Mutating an antibody Fv against a DUF4926 protein

The target, a DUF4926 domain-containing protein from an Acidobacteriota bacterium: MEIPSKVSIFNKTLEMKGKPGMLIAVNDTGGYYEVVMEVQQRNHTVLFPIGETVVIFNEAVPTIAADFEVER

The starting antibody Fv, with its heavy-chain and light-chain variable domains: VH: QVQLVQSGAEVKKPGASVKVSCKASGYTFTYYLIHWVRQAPGQGLEWMGTIIPYFGAANYAQKFQGRVSMTRDTSTSTVYMELSSLRYEDTAVYYCARGEPILGLALNENGPLGIDYWGQGTLVTVSS VL: QSVLTQPASVSGSPGQSITISCTGTSSDVGSYDYVSWYQQHPGKAPKLMIYEDDLRPSGVSSRFSGSKSGNTASLTISGLQAEDEADYYCFSSLRSLRYVFGGGTKLTVL

The site consists largely of target strands. Heavy-chain CDR-H2 and CDR-H3 cover a mostly nonpolar patch around target Y32, V46, L47 and P49, while light-chain loops meet the more polar target R42, N43 and H44. Residues are numbered sequentially along each chain.

All structures and binding effects here are predicted by computation, and none was measured. Each step mutates the template, meaning the best design so far.

Step 1. Light-chain S96H replaces a CDR-L3 serine that just grazes target E34. Does this variant bind less or more tightly than the template?

Prediction: More tightly, and it becomes the template. The histidine rests against target E34 and hydrogen-bonds to it, probably because the longer side chain reaches a carboxylate that serine only approaches.

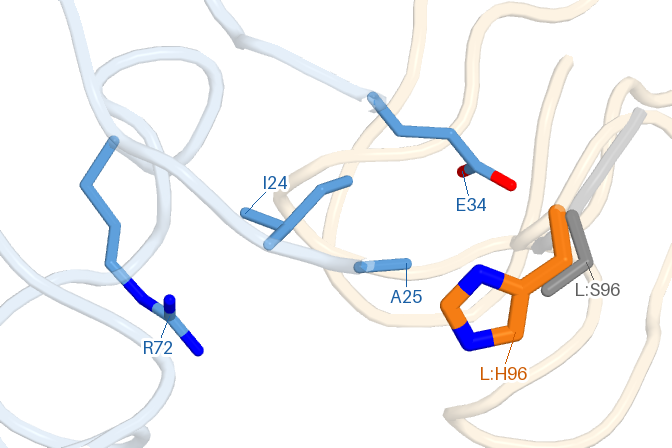
Light-chain S96H is shown with the old side chain in gray, the new one in orange, and target I24, A25, E34 and R72 in blue. Only one of the repeated predictions is pictured each time, with dashes for its possible hydrogen bonds; the discussion ignores those that don't recur across predictions.

Step 2. Heavy-chain L107I changes a CDR-H3 leucine lying against target V46. Is it correct to say that this variant outperforms the template?

Prediction: No, performance is on par, and the template stays. Isoleucine touches target V39 as well as V46, and heavy-chain L105 meets target L14. The two similarly sized hydrophobic side chains seem interchangeable here.

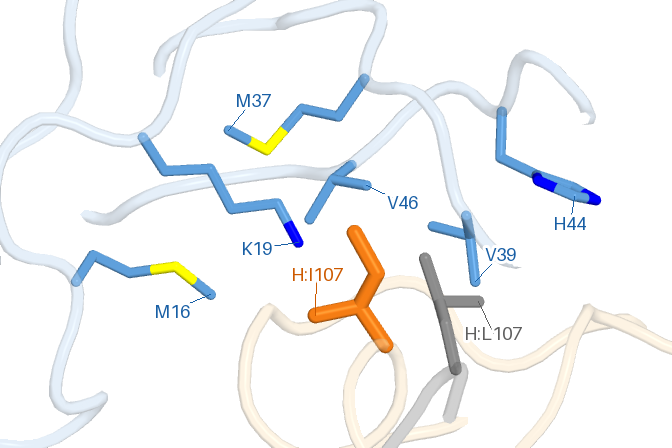
Heavy-chain L107I is shown with target residues including V39, H44 and V46.

Step 3. Light-chain L55E puts an acid in place of a CDR-L2 leucine that leans on target R42. Would this variant bind better or worse than the template?

Prediction: Neither; it is about the same and is not kept. The glutamate only brushes target R42 and forms no salt bridge. Light-chain E52 and D54 pair with that arginine from the start, so another acid may have little to add.

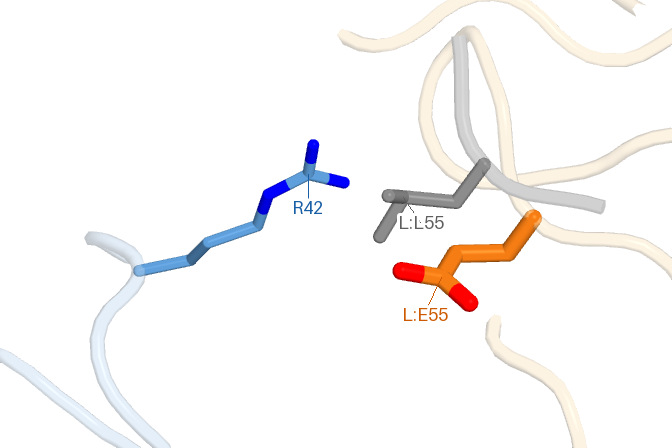
Light-chain L55E is shown with target R42.

Step 4. Heavy-chain N108S shortens a CDR-H3 residue in faint contact with target V39 and Q40. Is binding less or more tight than with the template?

Prediction: Equally tight, so the template stays. Serine has no steady target contact, which suggests that the asparagine contributes little.

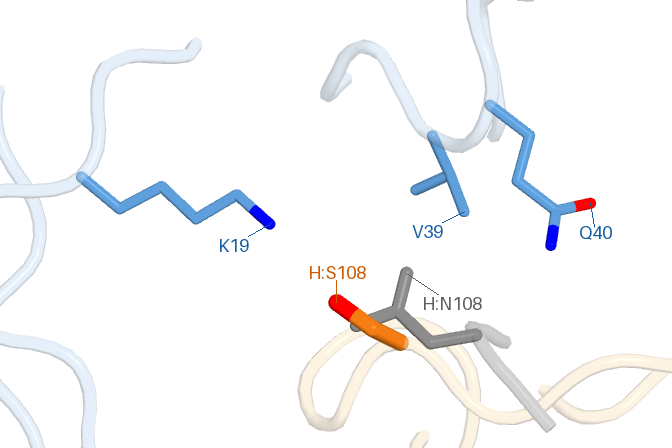
Heavy-chain N108S is shown with target K19, V39 and Q40.

Step 5. Heavy-chain F55S removes a CDR-H2 ring nestled against target G31, Y32, L47 and P49. Does this variant outperform the template?

Prediction: No, it underperforms by a large margin and is dropped. Serine hydrogen-bonds to the backbone of target G30, and the pose shifts. Heavy-chain Y54 gains contact with target P49 and a hydrogen bond to target E52, and heavy-chain L105 reaches target L14, while light-chain H96 loses its packing against target E34. The new contacts apparently cannot replace the nonpolar surface the ring covers.

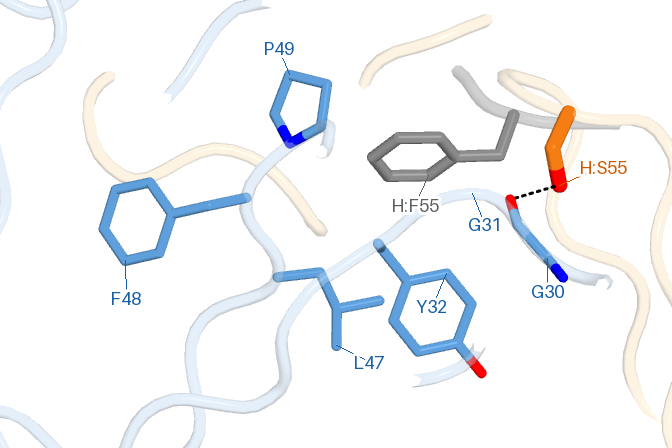
Heavy-chain F55S is shown with target G30, G31, Y32, L47, F48 and P49.

Step 6. Heavy-chain L107Y puts an aromatic ring where leucine touches target V46. Would binding be better or worse than with the template?

Prediction: About the same, and leucine stays. Tyrosine lies against target M16 and V39 instead. As with isoleucine, this position seems to accept different bulky side chains without rewarding the change.

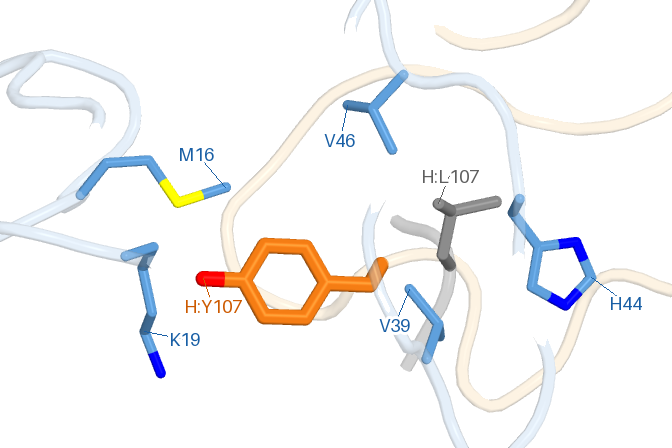
Heavy-chain L107Y is shown with target residues including M16, V39 and V46.

Step 7. Light-chain S31T adds a methyl group in CDR-L1. The serine sits against target E71, with hydrogen bonding that includes a link between the backbones. Does the variant bind less or more tightly than the template?

Prediction: Equally tightly, and it is not kept. Threonine holds no steady target contact, and light-chain H96 loses its packing against target E34. Target E71 lies near the chain's end and may be too mobile to offer much grip.

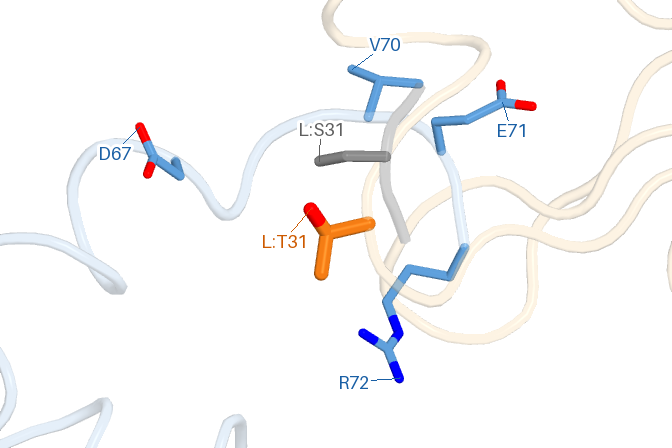
Light-chain S31T is shown with target D67, V70, E71 and R72.

Step 8. Light-chain S31K replaces the same serine, bonded to target E71, with a long, positive side chain. Is it correct that this variant outperforms the template?

Prediction: No, it is on par, and serine stays. Lysine touches target E69, and its backbone hydrogen-bonds to that of target V70. In a shifted pose, light-chain Y32 gains target M22 and V36, while light-chain H96 no longer rests against target E34. Both mutations at this position suggest that contacts with the target's tail matter little.

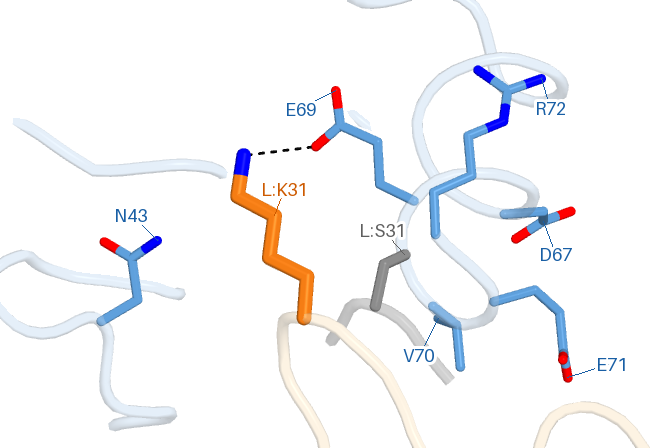
Light-chain S31K is shown with target residues including E69, V70 and E71.

Step 9. Heavy-chain F55P swaps proline for the phenylalanine covering target G31, Y32, L47 and P49. Would this variant bind better or worse than the template?

Prediction: Far worse, and it is dropped. Proline only skims target G30 and G31. The pose moves, bringing heavy-chain Y54 onto target P49, light-chain Y32 onto target V36 and light-chain Y34 onto target H44, while light-chain H96 loses its packing against target E34. Since serine fares similarly, the missing aromatic ring is the likely common cause.

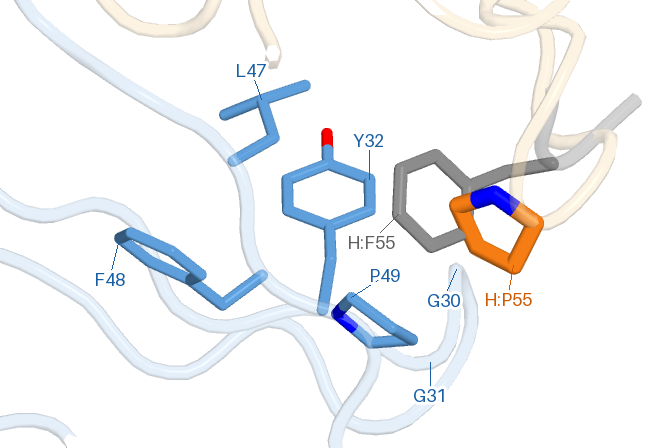
Heavy-chain F55P is shown with target G30, G31, Y32, L47, F48 and P49.

Step 10. Heavy-chain G104W adds a large side chain in CDR-H3, where glycine scarcely reaches target L14, M16 and V46. Is binding less or more tight than with the template?

Prediction: Tighter, and this becomes the template. Tryptophan spreads across target M16, K19, M37, V39 and V46. As the pose adjusts, heavy-chain L105 meets target L14, heavy-chain L107 meets target H44 and light-chain Y32 meets target V36, though light-chain H96 loses its packing against target E34. The indole probably fills a largely hydrophobic space that glycine leaves empty.

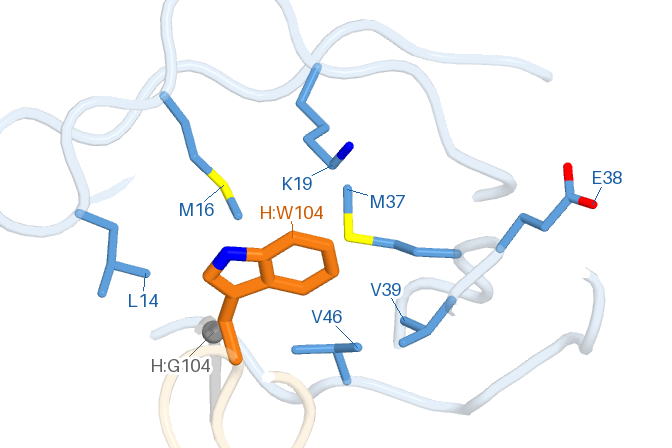
Heavy-chain G104W is shown with target residues including M16, K19, M37, V39 and V46.

Step 11. Heavy-chain N59L replaces a CDR-H2 asparagine that grazes target Y32. Does this variant outperform the template?

Prediction: No, it performs on par and is not kept. Leucine also just grazes target Y32, so the position may be too distant for extra hydrophobicity to help.

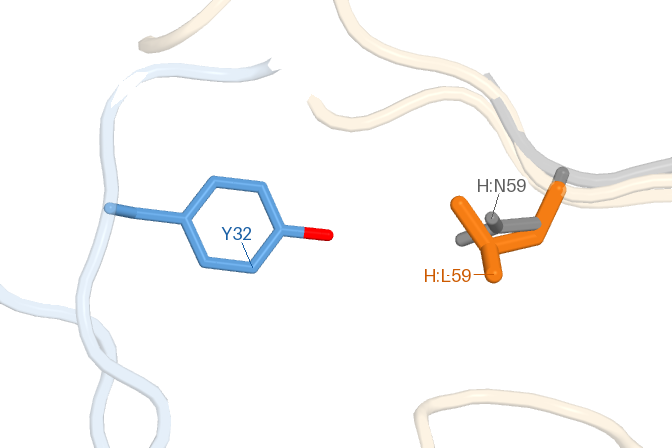
Heavy-chain N59L is shown with target Y32.

Step 12. Heavy-chain F55S is now made on the template carrying heavy-chain W104, where the phenylalanine still covers target G31, Y32, L47 and P49. Would binding be better or worse?

Prediction: Far worse, and phenylalanine stays. Serine hardly reaches target G30. In the shifted pose, heavy-chain Y54 touches target P49 and E52, hydrogen-bonding to the latter, but heavy-chain W104, L105 and L107 lose target V46, L14 and H44, respectively. The tryptophan apparently does not make the CDR-H2 ring dispensable.

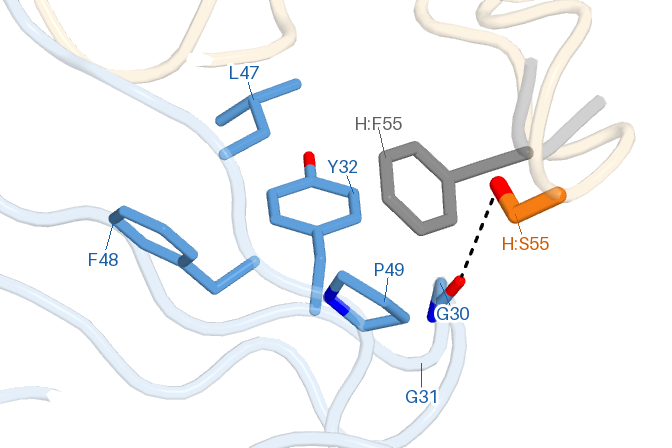
Heavy-chain F55S is shown with target G30, G31, Y32, L47, F48 and P49.

Step 13. Light-chain Y32L replaces a CDR-L1 tyrosine resting on target V36 and N43. Does the variant bind less or more tightly than the template?

Prediction: Equally tightly, and the template stays. Leucine makes no lasting target contact, so the tyrosine's packing appears to contribute little.

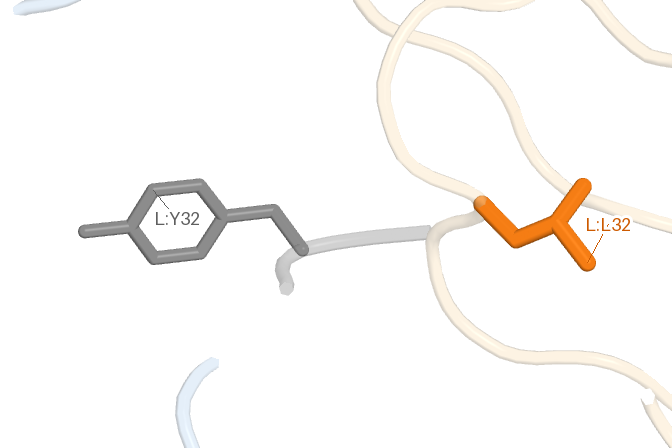
Light-chain Y32L is shown with the old binder laid onto the new pose and no target residue close enough to draw.

Step 14. Light-chain L97V shortens a CDR-L3 leucine that touches target L47. Is it correct to say that this variant outperforms the template?

Prediction: No, it underperforms and is dropped. Valine still touches target L47, so the contacts do not explain the loss. The shorter side chain may fit less snugly.

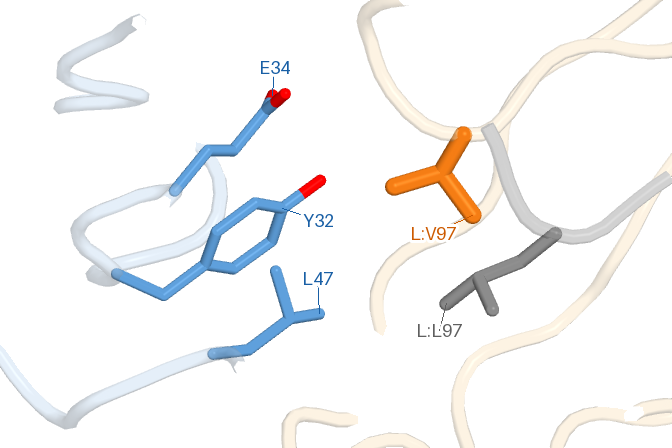
Light-chain L97V is shown with target Y32, E34 and L47.

Step 15. Light-chain Y34E replaces a CDR-L1 tyrosine that hydrogen-bonds to the backbone of target N43. Would this variant bind better or worse than the template?

Prediction: Worse, and tyrosine stays. Glutamate only brushes target N43 and H44. The pose shifts, and light-chain E52 gains packing and a hydrogen bond with target H44. That probably fails to offset the lost backbone bond, for which glutamate lacks tyrosine's reach and donor group.

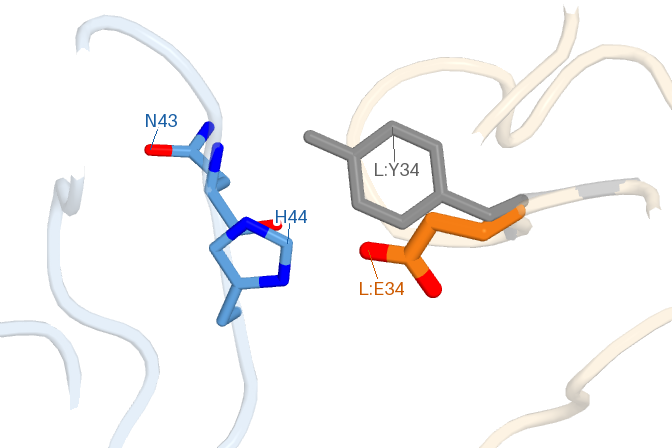
Light-chain Y34E is shown with target N43 and H44, the old binder laid onto the new pose.

Step 16. Heavy-chain L105P puts proline in CDR-H3, where leucine lies against target L14. Is binding less or more tight than with the template?

Prediction: Tighter, and this becomes the template. Proline touches target L14 and E15. With a shift in pose, heavy-chain Y54 gains target L14 and P49, and heavy-chain F55 gains target F48. Heavy-chain W104 gives up target M37 and V46, and light-chain Y32 leaves target V36. Proline may stiffen the loop in a shape that seats CDR-H2 more closely.

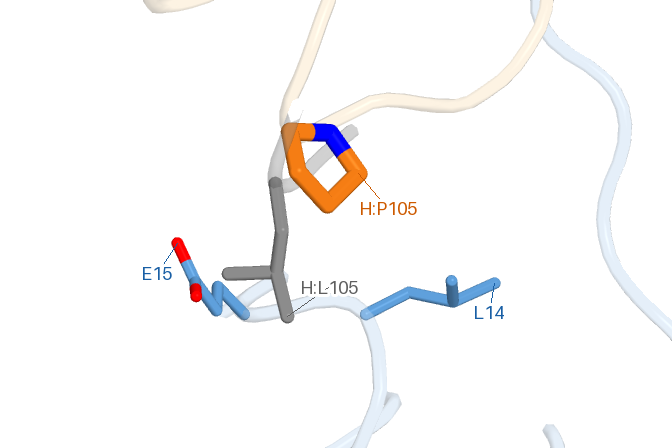
Heavy-chain L105P is shown with target L14 and E15.

The best design carries light-chain S96H with heavy-chain G104W and L105P. It is predicted to bind far better than the starting Fv, and its interface is modelled with confidence.

Its sequence: VH: QVQLVQSGAEVKKPGASVKVSCKASGYTFTYYLIHWVRQAPGQGLEWMGTIIPYFGAANYAQKFQGRVSMTRDTSTSTVYMELSSLRYEDTAVYYCARGEPILWPALNENGPLGIDYWGQGTLVTVSS VL: QSVLTQPASVSGSPGQSITISCTGTSSDVGSYDYVSWYQQHPGKAPKLMIYEDDLRPSGVSSRFSGSKSGNTASLTISGLQAEDEADYYCFSSLRHLRYVFGGGTKLTVL

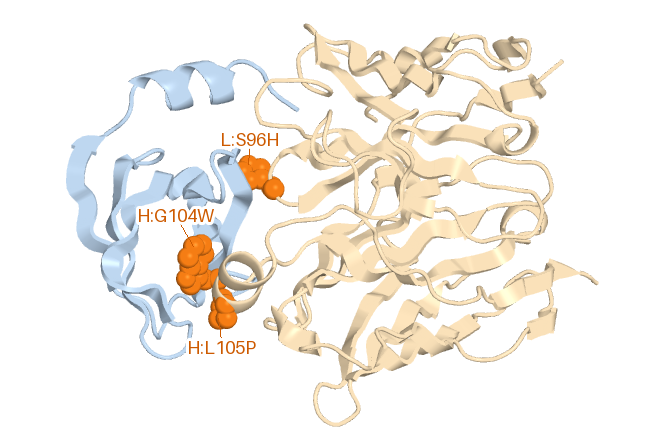
The whole final complex is shown with the target in pale blue, the binder in pale orange and the side chains that differ from the start as orange spheres.

Against this target, the predictions favor large aromatic side chains on the nonpolar surface: heavy-chain F55 against target Y32, L47 and P49, and heavy-chain W104 against target M16, K19 and V39, followed by proline at heavy-chain 105. Target L47 is central. It meets heavy-chain I52, the backbone of heavy-chain I102 and light-chain L97, where leucine is favored over valine.

On the polar side, they favor hydrogen-bonding side chains with enough reach: light-chain H96 for target E34, and light-chain Y34 for the backbone of target N43. Light-chain E52 and D54 form salt bridges with target R42, although no step tests them.

The predictions argue against serine or proline at heavy-chain 55, glutamate at light-chain 34 and valine at light-chain 97. The mutations tried at heavy-chain 59, 107 and 108 and light-chain 31, 32 and 55 leave computed binding about the same, so a contact gained or lost is not enough to judge a design.